# Side-chain edits in a minibinder for a Vallitalea flavodoxin-like protein

The target is a flavodoxin-like domain-containing protein from Vallitalea. Its site combines helices, a strand and the loop leading into that strand.

Target sequence: MKRVTPDVLVAYASKHGSTEKIARWIGKEIRGNVDVLDVEQISNLNYDYVILGTPIYEHKPLPSMSQFVEQNSGQLENKAKSVFVVASDNELRSKREQNIQAFTKIIPGEINQTAVFAGEVDEQELSNQEQHSVNSYLNSISKPVGSYTKLNEKKCREFGKSLNRFL

Starting binder, an 88-residue minibinder: QSAAEASRVVRELVAEVERTGEPQTEDVRARASDGREREVEVRVAPRQGDRFPIFLYPLDDDDFFPGSLFLKLERINEESMAGLLDAV

Predicted complex (target, then binder):
Amino acid sequence: MKRVTPDVLVAYASKHGSTEKIARWIGKEIRGNVDVLDVEQISNLNYDYVILGTPIYEHKPLPSMSQFVEQNSGQLENKAKSVFVVASDNELRSKREQNIQAFTKIIPGEINQTAVFAGEVDEQELSNQEQHSVNSYLNSISKPVGSYTKLNEKKCREFGKSLNRFL
Amino acid sequence: QSAAEASRVVRELVAEVERTGEPQTEDVRARASDGREREVEVRVAPRQGDRFPIFLYPLDDDDFFPGSLFLKLERINEESMAGLLDAV
Repeated sequence: MKRVTPDVLVAYASKHGSTEKIARWIGKEIRGNVDVLDVEQISNLNYDYVILGTPIYEHKPLPSMSQFVEQNSGQLENKAKSVFVVASDNELRSKREQNIQAFTKIIPGEINQTAVFAGEVDEQELSNQEQHSVNSYLNSISKPVGSYTKLNEKKCREFGKSLNRFL
Repeated sequence: QSAAEASRVVRELVAEVERTGEPQTEDVRARASDGREREVEVRVAPRQGDRFPIFLYPLDDDDFFPGSLFLKLERINEESMAGLLDAV
């Protein structure tokens, strides 16, 4: 079989930059011709593989991603694809499952692999008192302030590497 | 454990999910094609459209990421399970 370089799209929606950063880390690990694009900049789905990524707020993907999926549902149905979400509340398995399913429920067709990543703290989800409590806890276990919100580049790159088995 | 056994377990969990409407789990000792052995928790959630969410949780790793996928029933077979076991 003649080897063909795959065309891969990492389609993201991002509010604060975390999801864009994660999308770019994922894209760097994928072998092939990779476009990493905000869904509002995507004009076609002429790709061999699509990765869809969005933060989850109030149990929903960002509206721009929801609109993108709705508008492209017919093409996405049979597209080879993977999905990731970015959420701040991922400590429990049930929360991780809830967060990924909040996005996958609107995506048609099969999804080869999913991931849930931590993002930066969304201050709208934490009161000032909650923020102080978290910081005090982190100090008590000798962790830097903000460490519960840090992006995990290694996990994101590992996800990207793992997708190569589908190309 | 072989891809055939994993396929059987997942299909049995799917049947139970459809009967009860509730997520179902089973711990499985799994062997990848390269001989790696791991004990995994296999969890199937209620159908989402025409797909079943399938989560694999290696008992020595809480990373959600290499063991989850959303497959139509007819795609729950030895081939898909072999790939999943190799990823875990």

All structures and binding effects described here are computed, not measured. Each mutant is compared with the baseline, the best design so far, and every edit is to the binder.

## S68→Y

What S68→Y is predicted to do to binding is weaken it greatly. Loop residue S68 hydrogen-bonds to target T114, partly backbone to backbone. The mutant cannot be docked reliably, perhaps because a large ring does not fit so close to the target's strand.

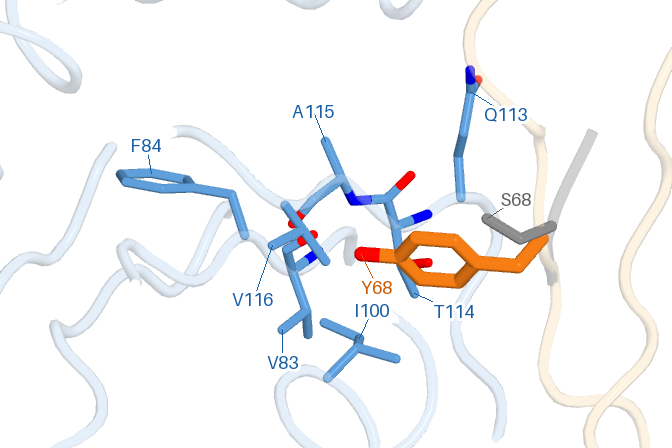
S68→Y overlaid on the baseline pose near target T114, with the old side chain gray, the new one orange and target residues blue. These views use one predicted model apiece and draw its polar contacts as dashes; the text counts only contacts that most of the models share.

## F55→W + Y57→H

Carrying F55→W + Y57→H, the binder is probably far weaker than the baseline. On the third strand, F55 lies against target E97, I100 and Q101, while Y57 contacts target R93 and hydrogen-bonds to E97. Both replacements are aromatic, yet no dependable pose emerges, suggesting that size and shape matter.

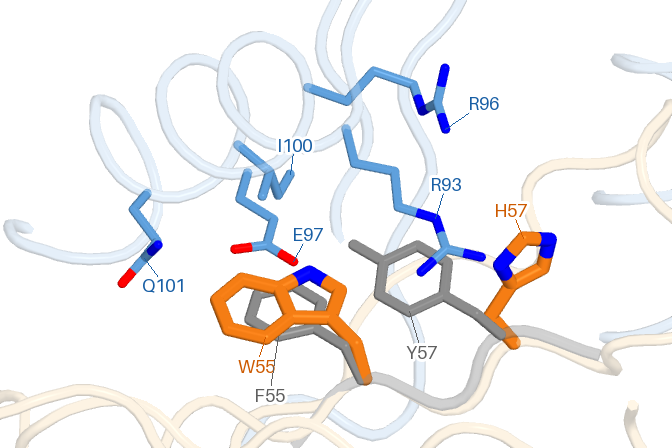
F55→W + Y57→H overlaid on the baseline pose near target R93, E97 and I100.

## R51→N + F55→N + K72→H + R75→H

R51→N + F55→N + K72→H + R75→H sharply weakens predicted binding, leaving the pose uncertain. Strand residue R51 hydrogen-bonds to the backbone of target T104, I107 and G109, and loop residues K72 and R75 hold target E110. The replacements probably lack the necessary reach and charge, and the F55 ring is lost too.

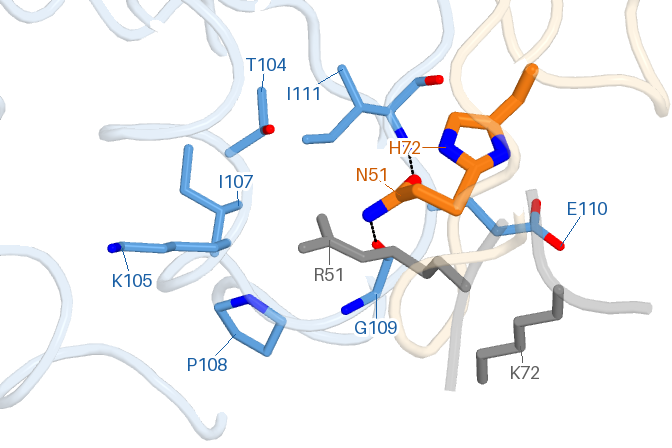
R51→N and K72→H near target T104, G109 and E110.

## Q48→Y + R51→L + L71→S + A87→H

Were the binder to take on Q48→Y + R51→L + L71→S + A87→H, the expected result would be a large loss of binding. No convincing complex forms. L71 and A87 only graze the target, whereas loop residue Q48 hydrogen-bonds to target T104. Leucine cannot supply R51's side-chain hydrogen bonds, a plausible but unisolated cause.

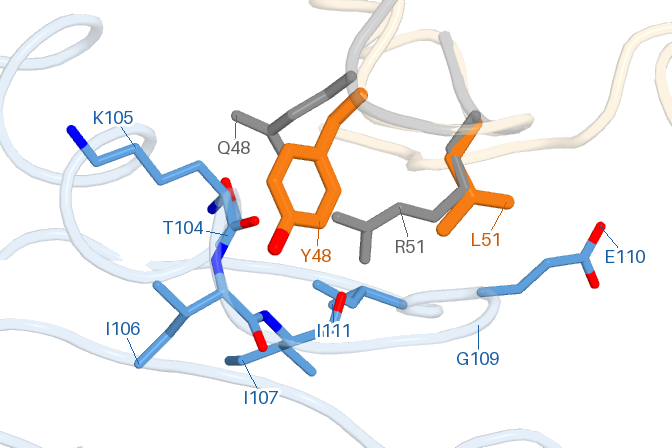
R51→L and Q48→Y overlaid on the baseline pose near target T104 and K105.

## Q48→E

Relative to the baseline, Q48→E makes the predicted interaction much weaker. Glutamate keeps the hydrogen bond to target T104 and the contact with K105, and adds a bond to Q101. These contacts do not explain the loss.

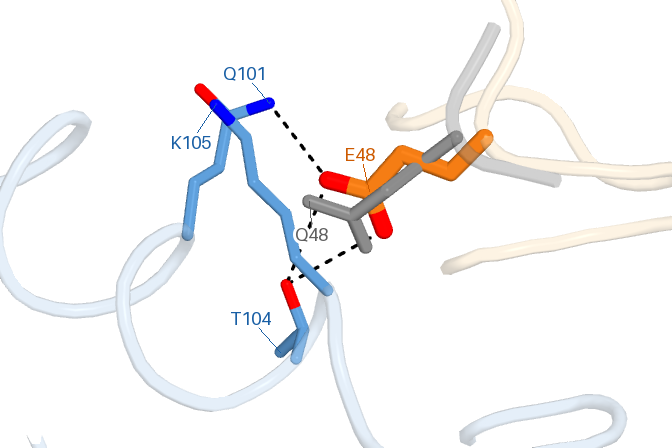
Q48→E beside target Q101, T104 and K105.

## F64→T + F70→N + K72→V + R75→Y

What F64→T + F70→N + K72→V + R75→Y does to modelled binding is weaken it severely, with no clear pose. F70, on the fourth strand, nestles among target Q101, T104, I111 and T114. Small, polar asparagine probably fills that space poorly, though the mutant also removes both positive charges beside target E110.

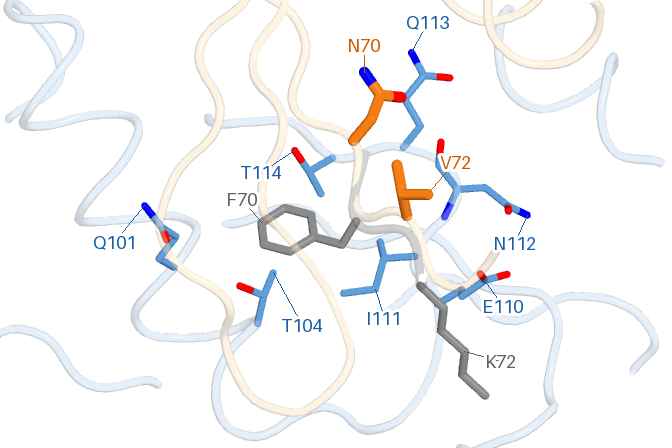
F70→N and K72→V overlaid on the baseline pose near target E110 and I111.

## R43→Y + F55→I + Y57→N + F65→I

Carrying R43→Y + F55→I + Y57→N + F65→I, the binder is probably much weaker, and its placement is unresolved. R43, on the second strand, forms a salt bridge with target E97, which F55 and Y57 also touch. Changing all these partners may undo the hold on that helix, while loop residue F65 loses the ring that meets target A115.

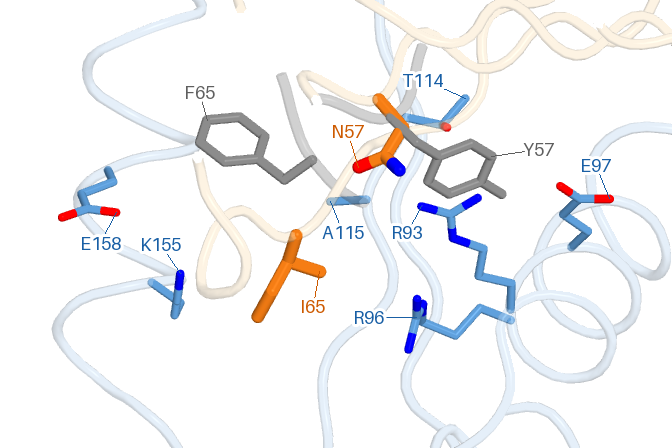
F65→I and Y57→N overlaid on the baseline pose near target E97 and A115.

## E41→L

E41→L weakens predicted binding to the target. The second-strand glutamate forms a salt bridge with target R93, which leucine merely brushes. Binder Q48 gains a hydrogen bond to target Q101, but this apparently cannot offset the lost charge pair.

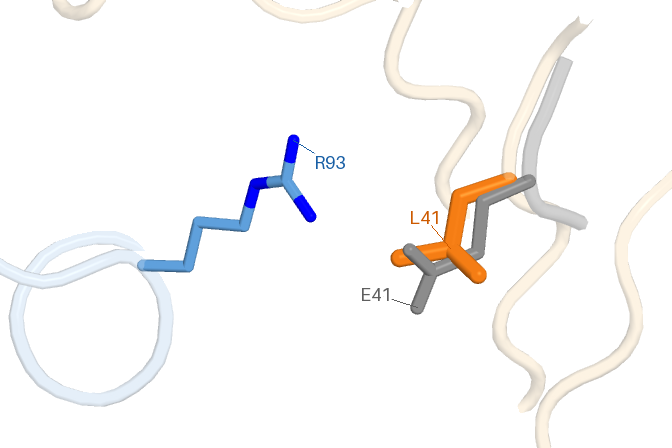
E41→L beside target R93.

## R43→K + F64→Y

Were the binder to take on R43→K + F64→Y, the predicted result would be essentially no change in binding. Lysine preserves the salt bridge to target E97, so either positive residue may serve. Tyrosine settles against target R96 and F117, where loop residue F64 only skimmed R96, without net benefit. The baseline stays.

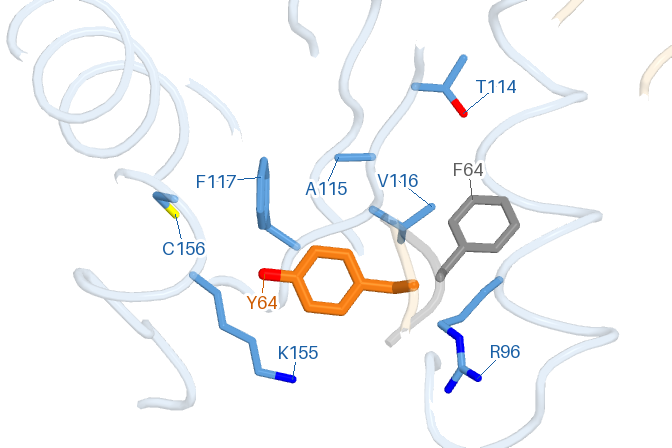
F64→Y near target R96 and F117.

## F55→R + K72→N

Relative to the baseline, F55→R + K72→N makes the computed interaction far weaker, with no trustworthy pose. Arginine could in principle pair with target E97, but may cover I100 less well than a ring. K72's charge near target E110 also goes, so the cause is ambiguous.

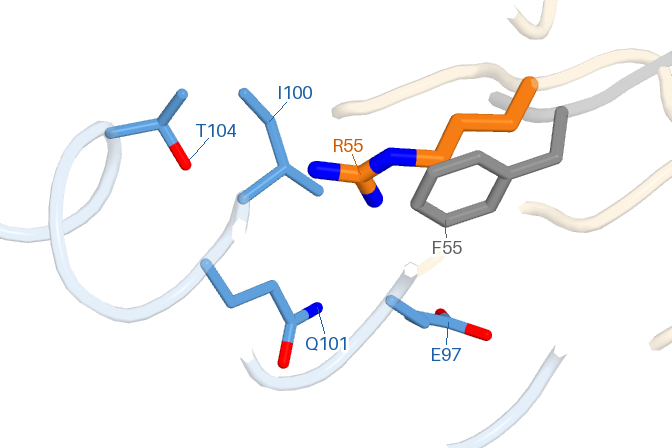
F55→R near target E97, I100 and Q101.

## Q48→Y + R51→N + F55→I + F70→L

What Q48→Y + R51→N + F55→I + F70→L is expected to do to binding is weaken it drastically. All these positions surround target Q101 and T104, and the mutant finds no reliable fit. Isoleucine and leucine stay hydrophobic but offer less surface than phenylalanine, which may compound the shortening of R51.

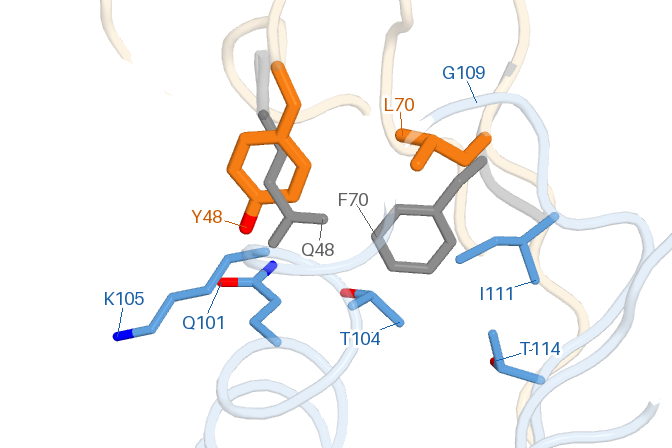
Q48→Y and F70→L near target Q101, T104 and I111.

## D34→S + P66→R

Carrying D34→S + P66→R, the binder is probably stronger than the baseline. Position 34 makes no lasting target contact in either form. Loop residue P66 only grazes target Q113, whereas arginine lies along target A115 and F159, within reach of acidic E158. Binder F65 also gains a backbone hydrogen bond with target V116. The arginine is the likelier contributor, although untested alone. Both edits enter the baseline.

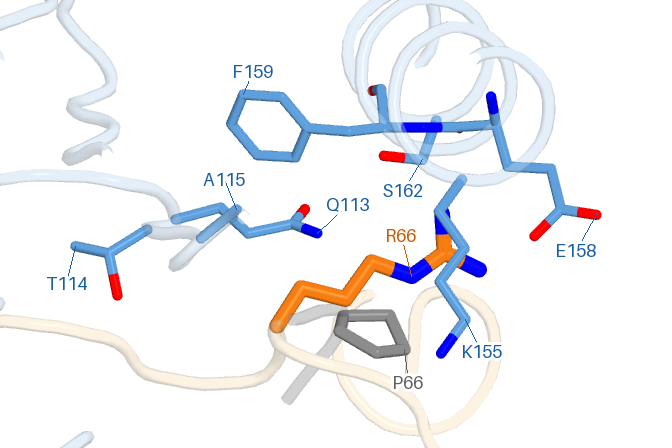
P66→R near target A115, E158 and F159, with the earlier binder superposed on the mutant.

## L69→M

L69→M strengthens predicted binding to the target. In this baseline, the fourth-strand leucine has only glancing contact with target I111, N112 and Q113. Methionine rests against N112, perhaps because its flexible, unbranched chain reaches further. The edit is kept.

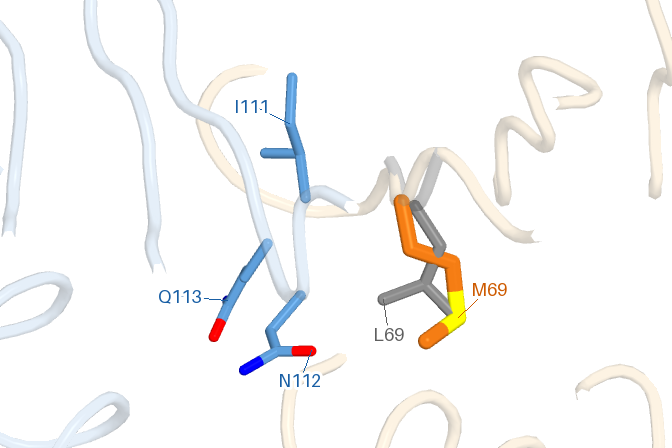
L69→M beside target I111, N112 and Q113.

## R51→N + F55→N + Y57→I + S68→T

Were the binder to take on R51→N + F55→N + Y57→I + S68→T, the modelled result would be a steep loss of binding. No pose is credible. The mutant gives up both the arginine that bonds to the target's backbone and the rings over target E97, so little can be inferred about threonine at 68.

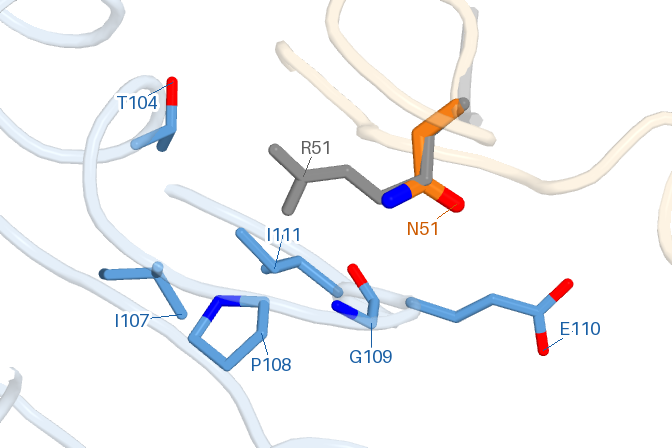
R51→N overlaid on the baseline pose near target T104, I107 and G109.

## E41→H + Y57→M + F64→A + F65→I

Relative to the baseline, E41→H + Y57→M + F64→A + F65→I makes the predicted interaction much weaker and its geometry uncertain. Histidine lacks E41's negative charge for target R93, and methionine lacks Y57's hydroxyl for target E97. Shrinking the loop rings, including F65 against target K155, may add to the loss.

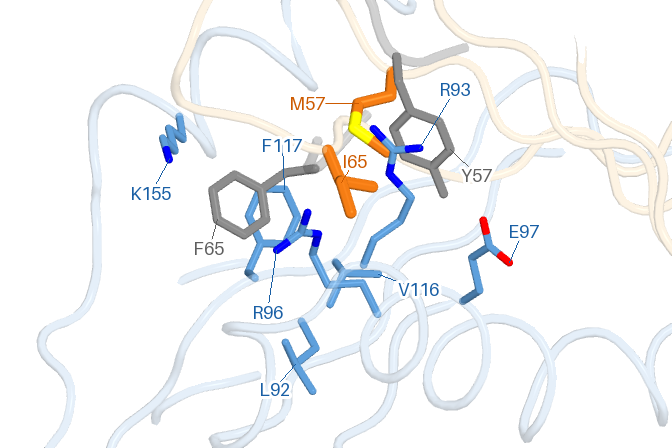
F65→I and Y57→M overlaid on the baseline pose near target R93, E97 and K155.

## Y57→R + F70→I

What Y57→R + F70→I does to predicted binding is weaken it greatly. R57 loses tyrosine's hydrogen bond to target E97 and, along with binder R43, now sits near target R93, where like charges probably repel. I70 keeps the backbone bond to target I111 but no longer reaches Q101 or T114. Either edit could be responsible.

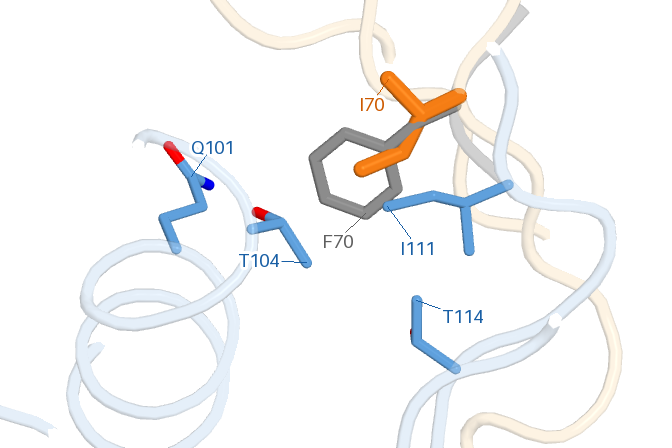
F70→I among target Q101, T104, I111 and T114.

## E41→F + F64→V + R66→K + F70→M

Carrying E41→F + F64→V + R66→K + F70→M, the binder is probably far weaker than the baseline. F41 forfeits the salt bridge to target R93. K66 retains arginine's salt bridge to target E158 but not its contact with A115 and F159, and M70 falls short of target Q101 and T114. Together these losses seem to outweigh V64's closer contact with target R96.

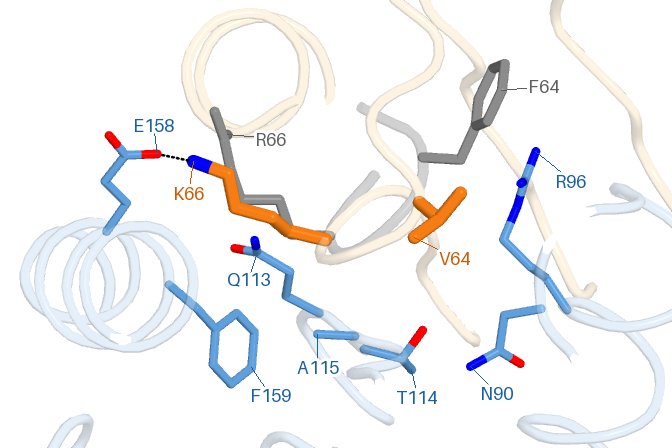
R66→K and F64→V near target R96, E158 and F159.

## E26→R + D27→R + S68→P + K72→R

E26→R + D27→R + S68→P + K72→R strengthens computed binding. The first-strand positions 26 and 27 make no persistent target contact, and R72 holds target E110 as lysine did. P68 keeps a backbone hydrogen bond to target T114, while binder G67 takes over the backbone-to-backbone pairing. Binder F64 and R66 gain hydrogen bonds to target R96 and S162 respectively, and Q48 loses its contacts. Proline may favorably stiffen the loop, but no edit is isolated. All are kept.

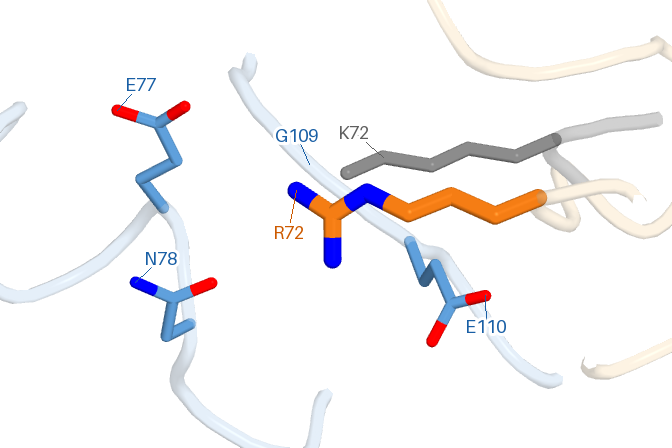
K72→R near target G109 and E110.

## What the target wants from a binder

The best design carries E26→R + D27→R + D34→S + P66→R + S68→P + L69→M + K72→R and is predicted, with a confident interface, to bind far better than the start.

Final sequence: QSAAEASRVVRELVAEVERTGEPQTRRVRARASSGREREVEVRVAPRQGDRFPIFLYPLDDDDFFRGPMFLRLERINEESMAGLLDAV

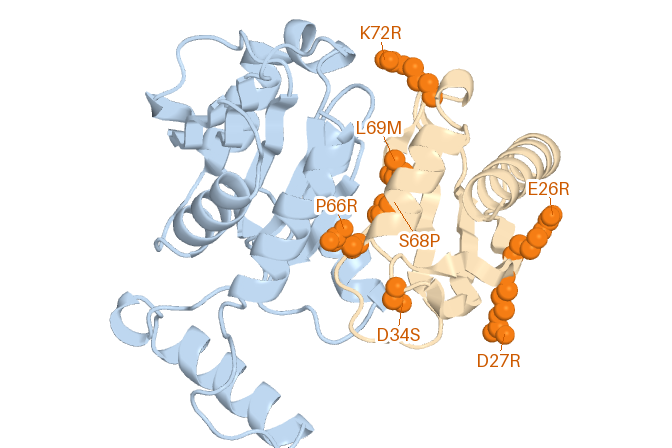
The final complex, with the target pale blue, the binder pale orange and side chains that differ from the start as orange spheres.

The predictions favor complementary charges: an acid at binder position 41 for target R93, a base at 43 for target E97, and bases at 72 and 75 for target E110. Binder D86 also pairs with target R165. They favor keeping R51 for the target's backbone, F55 and Y57 over target E97, F65 against A115 and F117, and F70 against T104, I111 and T114, although these positions were only edited in combination.

Along the target's strand, the predictions favor backbone hydrogen bonding from binder residues 65 to 70, with arginine at 66 against target F159, a compact residue at 68, and methionine at 69 against target N112 and F166. They disfavor tyrosine at 68, glutamate at 48 and loss of the acid at 41. Less directly, they argue against shrinking the main aromatic side chains or placing positive charge beside target R93.